Changing a nanobody against a putative quinol monooxygenase, step by step

The target is a putative quinol monooxygenase from Ferrimonas, possibly one domain of the full protein.

Target sequence: MSRPISLTAVLRLKPGIDVQKGMTAIAAFCSDMRNEPGCCFAHAMQQNDDPYRFILWEQYHDSEAQQAHFLA

Starting nanobody, numbered straight along the chain: QVQLVETGGGLVQAGGSLRLSCAASGNISSAYALGWYRQAPGKQRELVAAIIPNVFERYADSVQGRFTISRDNAKNAVYLQMNSLTPEDTAVYFCNARLRNPRNGGILDNYWGQGTQVTVSS

The two are predicted to dock like this:
């Protein structure tokens, strides 16, 4: 029985990039991650007091699946 | 098919700086993710810095504020500027690119360089 691996990642939008472009990009990124083998879920949240800071919460079936993804 | 070659490693004293370069043989301008990983002897490989896709950056906590990832699309290259180095930064540094493979439903192919050694002496 493998144990799912959950992790969080902090992503920062590059200076000068429009915040709405960042919102669109992170949504597309999460959608892409959900389609990859071994991904259980991927969610992104924008930090209220820093619109350039995004928190990504992800879960993978096991450590092998997690290692196959870049943000491990 | 992309080949990645890292250069710029070497021996440096603590507090010093190095700039790593990663040259790609194939076009990486549309890469899904570009990043640097490192592996010290006896340790697991860890993420150091990444560009995801073209608008986000991520850094390991231990290098935040000291390292800067960047890219130059005209030179088809990725860089890692490393400042305020400490002996704990000693490792082999690997360049990584993730590109979509349209032939398998858009699953990301992983490309790795051979690595370049960085040694920080006290």
């Amino acid at each position: 029985m493998s144990r799912p691996i959950s992790l969080t990642a902090v992503l920062r939008l590059k200076p000068g990039i429009d915040v709405q472009k960042g919102m669109t990009a992170i949504a597309a990124f999460c959608s892409d991650m959900r389609n990859e083998p071994g991904c259980c879920f991927a969610h992104a949240m924008q930090q209220n007091d820093d619109p350039y800071r995004f928190i990504l919460w992800e879960q993978y079936h096991d450590s092998e699946a997690q290692q196959a993804h870049f943000l491990a | 098919q992309v080949q990645l070659v890292e250069t710029g490693g070497g021996l440096v004293q603590a507090g010093g700086s190095l700039r790593l370069s990663c040259a790609a043989s194939g076009n990486i301008s549309s890469a899904y993710a570009l990043g640097w990983y490192r592996q010290a002897p006896g340790k697991q490989r860890e993420l150091v810095a990444a560009i995801i896709p073209n608008v986000f950056e991520r850094y390991a906590d231990s290098v935040q504020g000291r390292f800067t990832i960047s890219r130059d699309n005209a030179k088809n290259a990725v860089y890692l500027q490393m400042n305020s180095l400490t002996p704990e930064d000693t490792a082999v540094y690997f360049c990584n690119a993730r590109l979509r493979n349209p032939r398998n439903g858009g699953i990301l192919d992983n490309y790795w360089g051979q690595g370049t050694q960085v040694t920080v002496s006290s």

Every structure below is a model, and each verdict on binding was computed from such models rather than measured.

The first step changed glutamate 57 to aspartate in the second binding loop (CDR2). It was predicted to destabilize the complex. Glu57 had paired through its backbone with the target's Arg12 and packed against the target's Lys14. Asp57 kept the pairing and formed a salt bridge with Lys14, but the pose shifted: the binder's Tyr32 lost its packing on the target's Phe29 and Asp32, and Tyr37 lost a hydrogen bond to the backbone of Phe70. The new charge contact probably did not repay those losses. The starting design stayed the best.

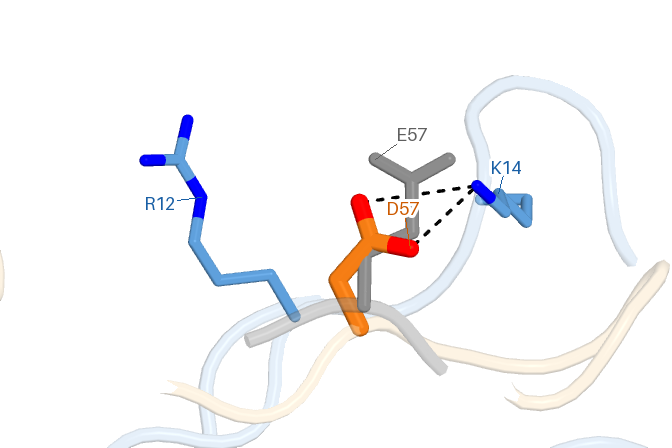
Glutamate 57 to aspartate, with the old side chain in gray, the new one in orange and the target's Arg12 and Lys14 in blue. In every panel, a dashed line is a polar contact in that particular model; the description keeps to bonds found in a majority of the models.

The second step joined two changes, glycine 35 to tryptophan in CDR1 and isoleucine 107 to asparagine in CDR3. Together they were predicted to destabilize the complex strongly. Neither original residue had a steady contact with the target, and the changed complex could not be modelled with confidence, so its contacts cannot be read. A likely problem is bulk, since tryptophan is the largest side chain and glycine has none, but the pair was not separated. The starting design was kept.

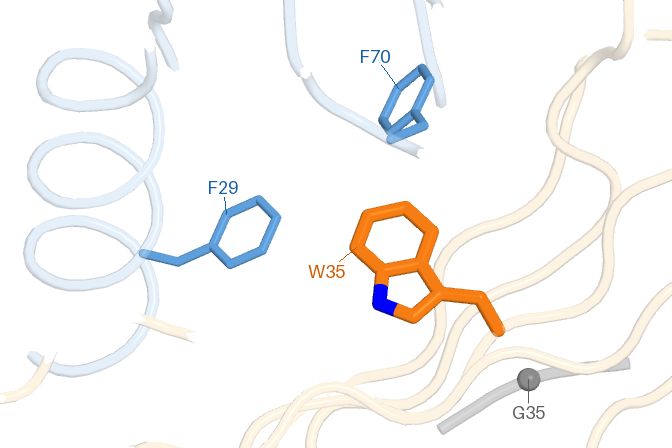
Glycine 35 to tryptophan, drawn with the target's Phe29 and Phe70.

Next came three changes: isoleucine 52 to lysine in CDR2, and arginine 100 to lysine and asparagine 110 to glycine in CDR3. The trio was predicted to destabilize the complex. Ile52 had packed against the target's Phe29, Phe70 and Leu71, whereas Lys52 only grazed Phe29. Arg100 had held a salt bridge with the target's Asp32, which Lys100 merely brushed. Asn110 had made only a glancing contact with Ala68, and Gly110 made none. A charged lysine probably suits the greasy surface under position 52 poorly, though the three effects cannot be told apart. The starting design remained the best.

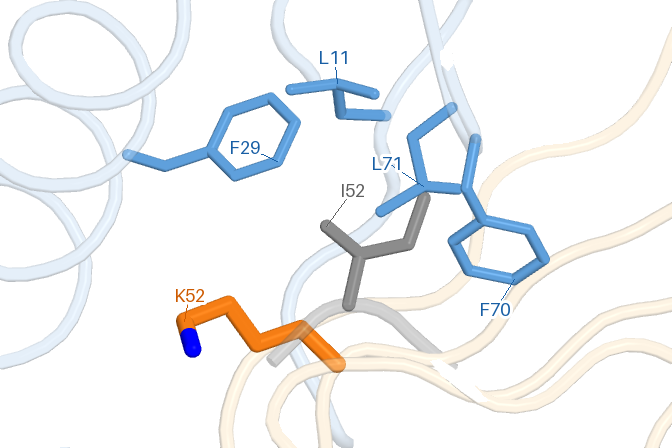
Isoleucine 52 to lysine, drawn with the target's Leu11, Phe29, Phe70 and Leu71.

The fourth step changed proline 53 to isoleucine in CDR2 and glycine 106 to threonine in CDR3. This pair was predicted to stabilize the complex, and both changes were carried forward. Pro53 had no steady contact, while Ile53 packed against the target's Ala25 and Phe29. Position 106 touched nothing steadily before or after. The added hydrophobic contact at 53 is the likelier source of the gain, but neither change was tested alone.

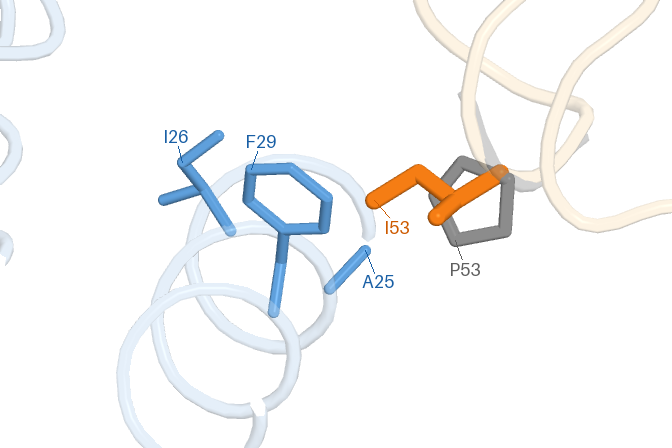
Proline 53 to isoleucine, drawn with the target's Ala25, Ile26 and Phe29.

In that new background, valine 55 in CDR2 was changed to isoleucine. The prediction was essentially no change in stability, so the valine was kept. Val55 packed on the target's Leu13 and paired backbone to backbone with Lys14, and Ile55 did exactly the same. The two side chains are both branched and hydrophobic, which probably explains the tie.

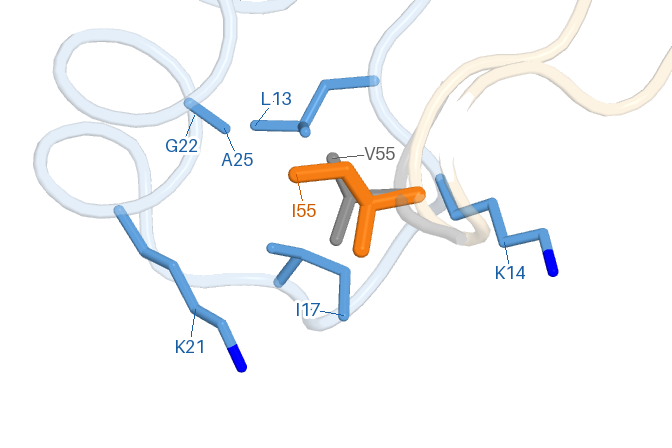
Valine 55 to isoleucine, drawn with the target's Leu13, Lys14, Ile17, Lys21, Gly22 and Ala25.

The sixth step changed phenylalanine 56 to tryptophan, also in CDR2. Alone, it was predicted to destabilize the complex. Phe56 sat among the target's Leu11, Leu13, Gly22, Ala25, Ile26 and Phe54. Trp56 kept most of these, reached Arg12 and hydrogen-bonded to the backbone of Gly22, but lost Ala25. The larger ring system may simply fit this site less well. Phe56 stayed.

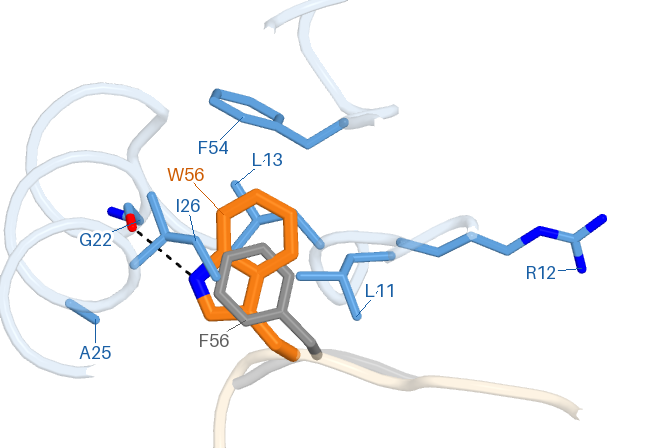
Phenylalanine 56 to tryptophan, drawn with the target's Leu11, Arg12, Leu13, Gly22, Ala25, Ile26 and Phe54.

Three CDR2 changes followed together: isoleucine 52 to leucine, asparagine 54 to aspartate and phenylalanine 56 to valine. They were predicted to destabilize the complex strongly. Leu52 still packed on the target's Phe29. Asp54 kept the backbone hydrogen bond to Lys14 and added a salt bridge with it. Val56, however, held only Leu11 and Ile26 of the six residues Phe56 had touched. That loss of hydrophobic contact may have outweighed the added charge pairing, but the changes were not isolated. None was kept.

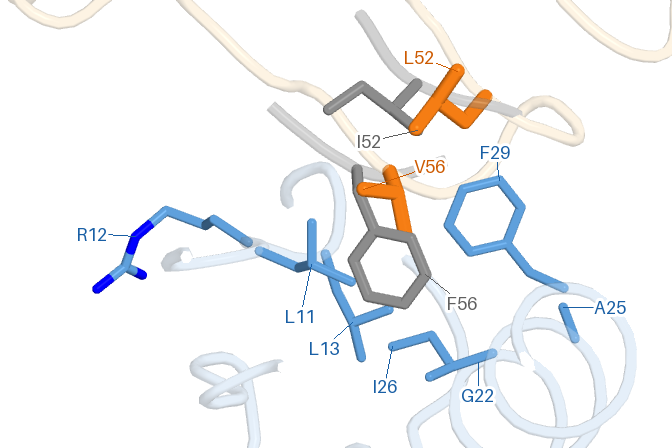
Phenylalanine 56 to valine and isoleucine 52 to leucine, drawn with the target's Leu11, Arg12, Leu13, Gly22, Ala25, Ile26 and Phe29.

The eighth step changed leucine 108 to aspartate in CDR3. The complex was predicted to be about as stable as before, and the leucine was retained. Leu108 had no steady contact in the best design so far, so there was probably little to lose. Asp108 did end up near the target's Glu36, which carries the same negative charge.

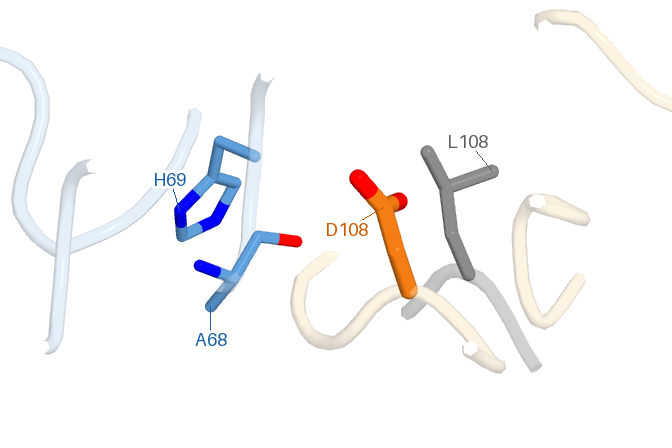
Leucine 108 to aspartate, drawn with the target's Ala68 and His69.

Then tyrosine 32 in CDR1 was changed to phenylalanine along with phenylalanine 56 to lysine in CDR2. A large destabilization was predicted. Tyr32 had packed on the target's Phe29, and Phe56 had filled its mostly hydrophobic site. The altered complex gave no reliable pose, so nothing can be said about new contacts. Putting a positive charge where Phe56 had been is a plausible cause, though the pair was tested only together. Both original residues stayed.

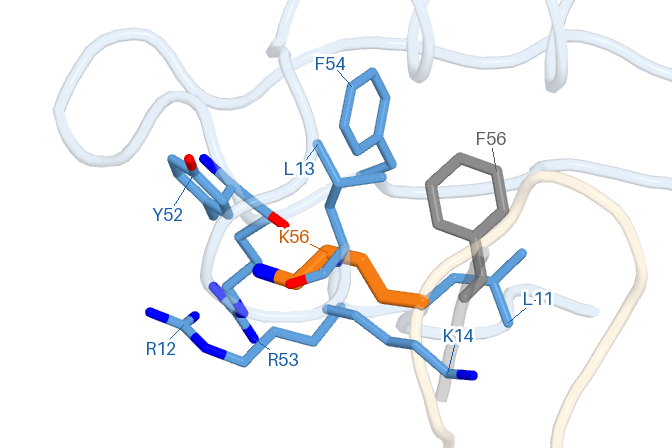
Phenylalanine 56 to lysine, with the variant laid onto the earlier design's pose, near the target's Leu11, Arg12, Leu13, Lys14, Tyr52, Arg53 and Phe54.

The tenth step combined tyrosine 32 to isoleucine, phenylalanine 56 to methionine and arginine 58 to tryptophan, the last also in CDR2. The combination was predicted to destabilize the complex. Ile32 still packed on the target's Phe29. Met56 kept Leu11 and Ile26 and gained Arg12, but lost Leu13, Gly22, Ala25 and Phe54. Trp58 kept Leu11 and lost Ala9. The thinner packing at 56 and 58 may be to blame, in unknown shares. The best design so far was unchanged.

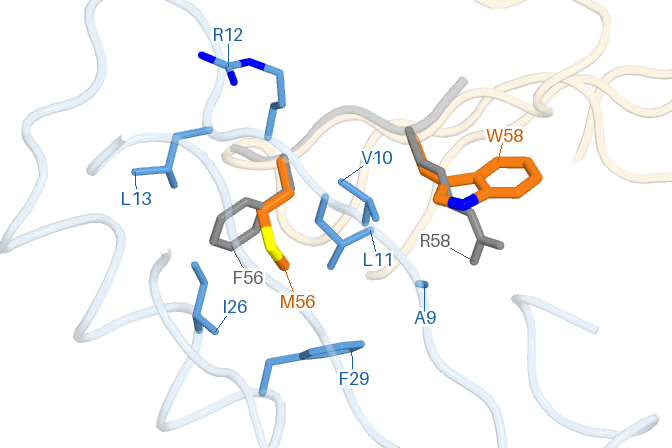
Phenylalanine 56 to methionine and arginine 58 to tryptophan, drawn with the target's Ala9, Val10, Leu11, Arg12, Leu13, Ile26 and Phe29.

Next, isoleucine 53 was changed to tryptophan and phenylalanine 56 to valine. Again the prediction was a destabilized complex. Trp53 kept the target's Ala25 but exchanged Phe29 for Ala28, and Val56 once more held only Leu11 and Ile26. The binder's Arg58 gained a salt bridge with the target's Glu58, which evidently did not compensate in the model. Reduced packing at 56 is a reasonable suspect, but not an isolated one. Both changes were dropped.

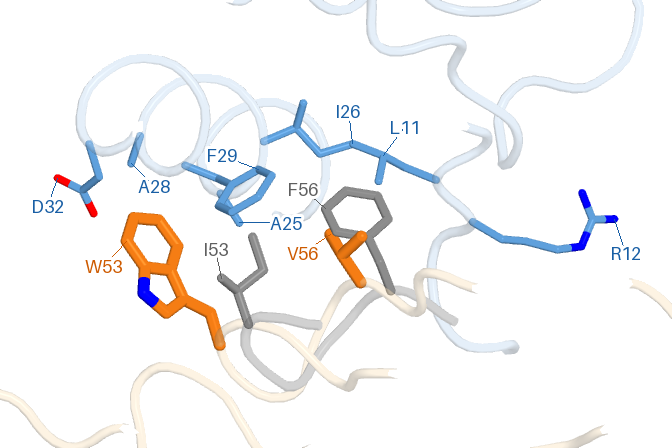
Phenylalanine 56 to valine and isoleucine 53 to tryptophan, drawn with the target's Leu11, Arg12, Ala25, Ile26, Ala28, Phe29 and Asp32.

The twelfth step paired isoleucine 53 to leucine with valine 55 to glycine. The computed effect was destabilizing. Leu53 kept the target's Phe29 but lost Ala25. Gly55 kept its backbone pairing with Lys14 but, having no side chain, lost the packing on Leu13. Nearby, Asn54 also lost its backbone hydrogen bond to Lys14. Lost hydrophobic contact probably contributed, from one change or both. Ile53 and Val55 remained.

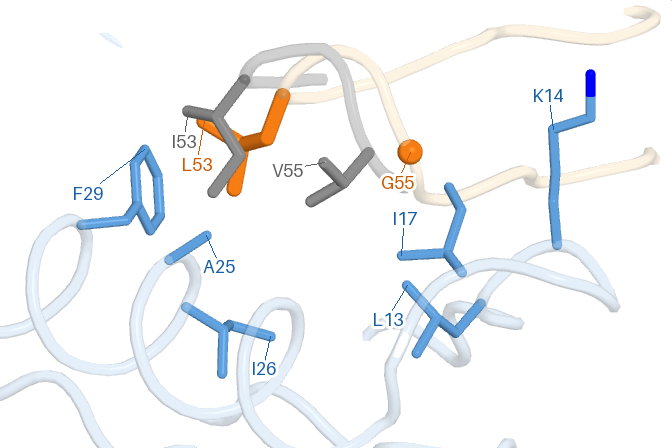
Valine 55 to glycine and isoleucine 53 to leucine, drawn with the target's Leu13, Lys14, Ile17, Ala25, Ile26 and Phe29.

Tyrosine 32 to phenylalanine was then tried alone, and it was predicted to destabilize the complex. Both side chains packed on the target's Phe29, while the neighboring Ile52 lost its own packing there. The change removes only a hydroxyl group, so that polar group may matter, although no hydrogen bond from it was modelled in the best design at this point. The tyrosine was kept.

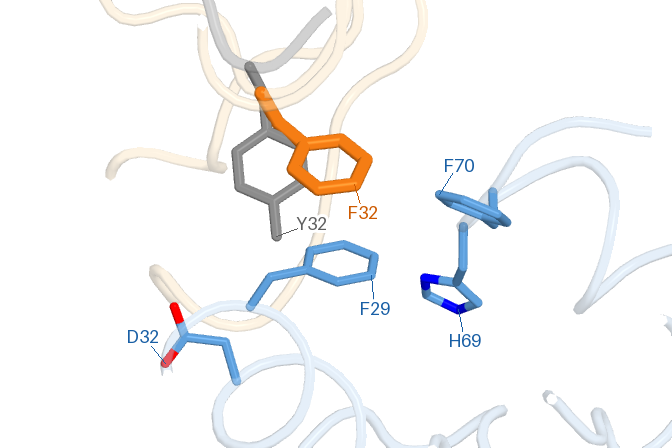
Tyrosine 32 to phenylalanine, drawn with the target's Phe29, Asp32, His69 and Phe70.

Isoleucine 52 to tyrosine, also made alone, was likewise predicted to destabilize the complex. Tyr52 kept the packing on the target's Phe29 and even added Leu11. The contacts therefore do not explain the result; the larger, more polar side chain may fit less comfortably. Ile52 stayed.

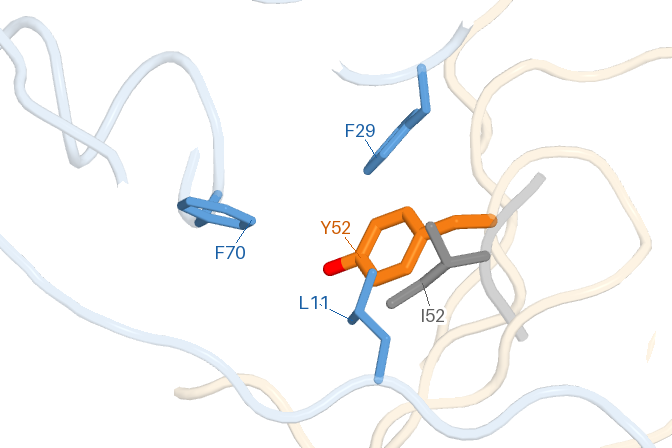
Isoleucine 52 to tyrosine, drawn with the target's Leu11, Phe29 and Phe70.

The fifteenth step brought together serine 30 to asparagine in CDR1, glutamate 57 to aspartate in CDR2 and arginine 98 to lysine in CDR3. The set was predicted to stabilize the complex, and all three joined the best design. Position 30 had no steady contact either way. Asp57 kept its pairing with the target's Arg12 and its packing on Lys14, and added a salt bridge with Lys14. Lys98 only grazed Phe70 and Leu71, where Arg98 had packed on Phe70 and hydrogen-bonded to its backbone. The opposite charges at Asp57 and Lys14 may help, but the same change alone was unfavorable in the starting design, so the credit stays with the set.

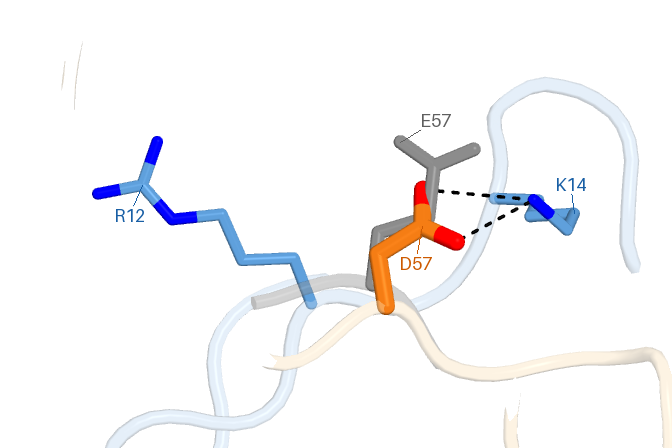
Glutamate 57 to aspartate in the later background, drawn with the target's Arg12 and Lys14.

Another trio followed: isoleucine 51 to leucine and phenylalanine 56 to tyrosine in CDR2, with arginine 100 to threonine in CDR3. It was predicted to destabilize the complex. Leu51 only grazed the target's Lys14, on which Ile51 had packed. Tyr56 hydrogen-bonded to the backbone of Gly22 but lost Ala25. Uncharged Thr100 could not keep the salt bridge with Asp32, a probable though unisolated cost. None of the three was kept.

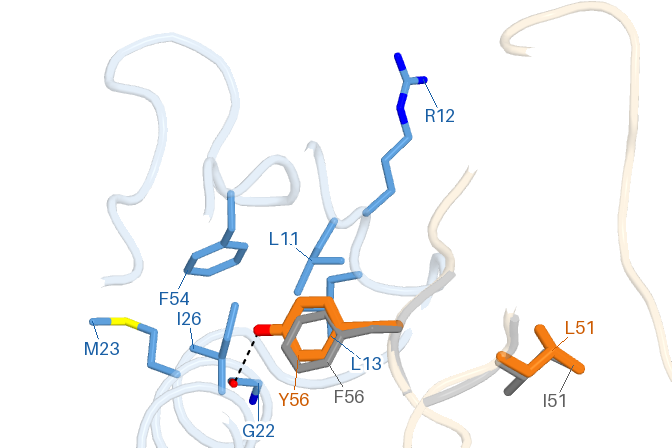
Phenylalanine 56 to tyrosine and isoleucine 51 to leucine, drawn with the target's Leu11, Arg12, Leu13, Gly22, Met23, Ile26 and Phe54.

Then came isoleucine 53 to valine, valine 55 to arginine and leucine 108 to histidine. Together they were predicted to destabilize the complex strongly. Val53 kept the target's Ala25 and gained Phe29. Arg55 kept the backbone pairing with Lys14 and the packing on Ile17 but lost Leu13. His108 gave up Leu108's packing on Phe70 and only brushed Glu36. Elsewhere, Tyr32 lost its hydrogen bond to Asp32. Placing arginine beside the like-charged Lys14 may have hurt, but the trio hides each share. The best design so far stood.

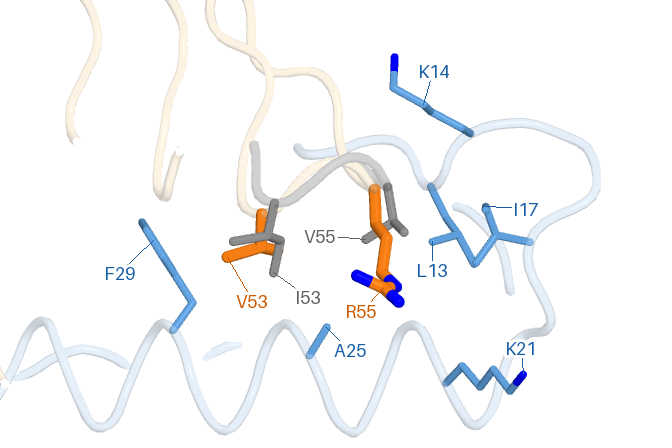
Valine 55 to arginine and isoleucine 53 to valine, drawn with the target's Leu13, Lys14, Ile17, Lys21, Ala25 and Phe29.

The next step changed threonine 106 to arginine in CDR3, and the complex was predicted to be destabilized. Thr106 had no steady contact, and Arg106 only skimmed the target's Glu36 and Pro37. Meanwhile Tyr32 lost packing on Phe70, and Phe56 lost Ala25. The long charged side chain apparently gained too little to offset such shifts. Threonine remained.

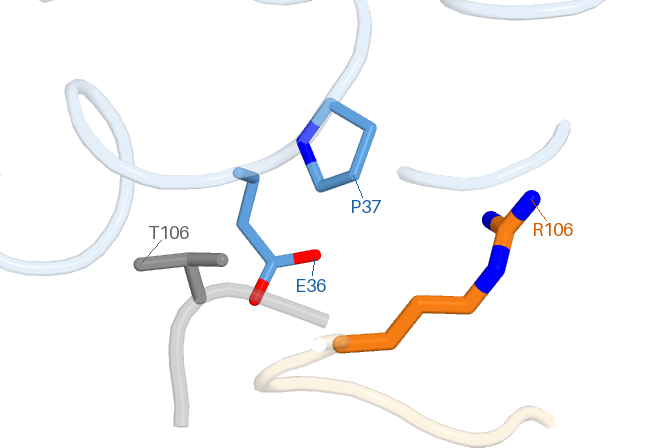
Threonine 106 to arginine, with the old binder laid onto the new pose, near the target's Glu36 and Pro37.

The nineteenth step changed phenylalanine 56 to isoleucine, alone. It was predicted to stabilize the complex, and the isoleucine was adopted. Ile56 kept the target's Leu11, Ala25 and Ile26 while giving up Leu13, Gly22 and Phe54. Around it, Ile53 gained packing on Ala28 and Phe29, and Arg58 formed a salt bridge with Glu58. A compact hydrophobic side chain probably suits this site: of the replacements with a readable pose, only isoleucine kept the contact with Ala25.

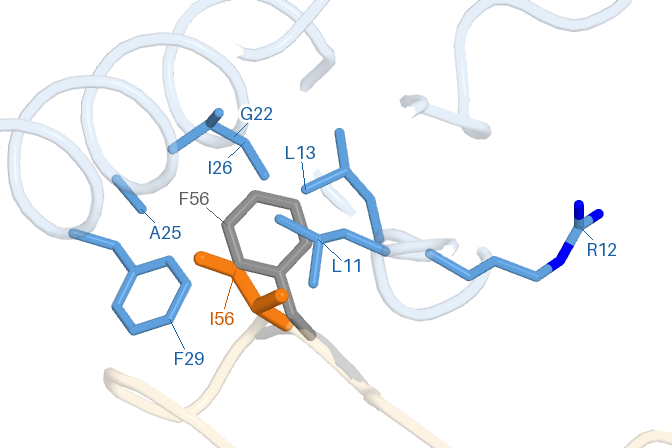
Phenylalanine 56 to isoleucine, drawn with the target's Leu11, Arg12, Leu13, Gly22, Ala25, Ile26 and Phe29.

This last version was the best overall, predicted to be far more stable in complex than the start. It carries asparagine 30, isoleucine 53, isoleucine 56, aspartate 57, lysine 98 and threonine 106.

Final design: QVQLVETGGGLVQAGGSLRLSCAASGNISNAYALGWYRQAPGKQRELVAAIIINVIDRYADSVQGRFTISRDNAKNAVYLQMNSLTPEDTAVYFCNAKLRNPRNGTILDNYWGQGTQVTVSS

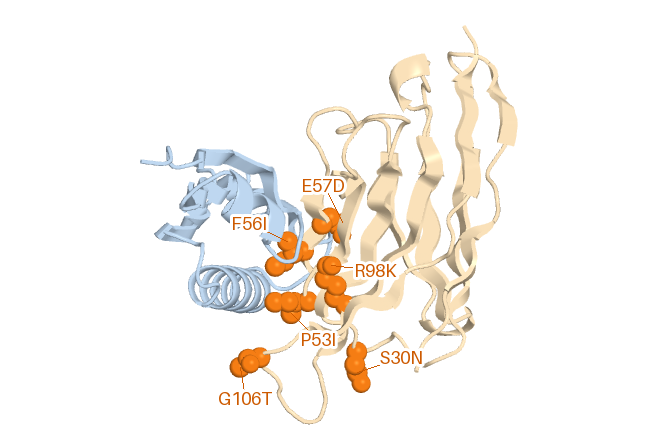
The whole final complex, with the target in pale blue, the binder in pale orange and the side chains that differ from the start as orange spheres.

What does this target want from a binder? The predictions favor a hydrophobic CDR2 set against the target's Leu11, Ala25, Ile26 and Phe29. Position 56 favors isoleucine, which beat phenylalanine directly; tryptophan lost alone, and valine, methionine, tyrosine and lysine lost only in company. Position 52 favors isoleucine over tyrosine, with lysine and leucine also unfavorable in combinations. Isoleucine suits 53, though its arrival and its replacements were all tested alongside other changes. Position 55 accepts valine or isoleucine, while glycine and arginine appeared only in losing combinations.

Around that patch, the predictions favor keeping tyrosine at 32, and arginine at 100 to pair with the target's Asp32, though 100 was never tested alone. Aspartate at 57 can pair with Lys14, but its value seems to depend on the rest of the design. Avoid arginine at 106, be wary of bulk at 35, and do not count on a new salt bridge or hydrogen bond to repay lost hydrophobic packing.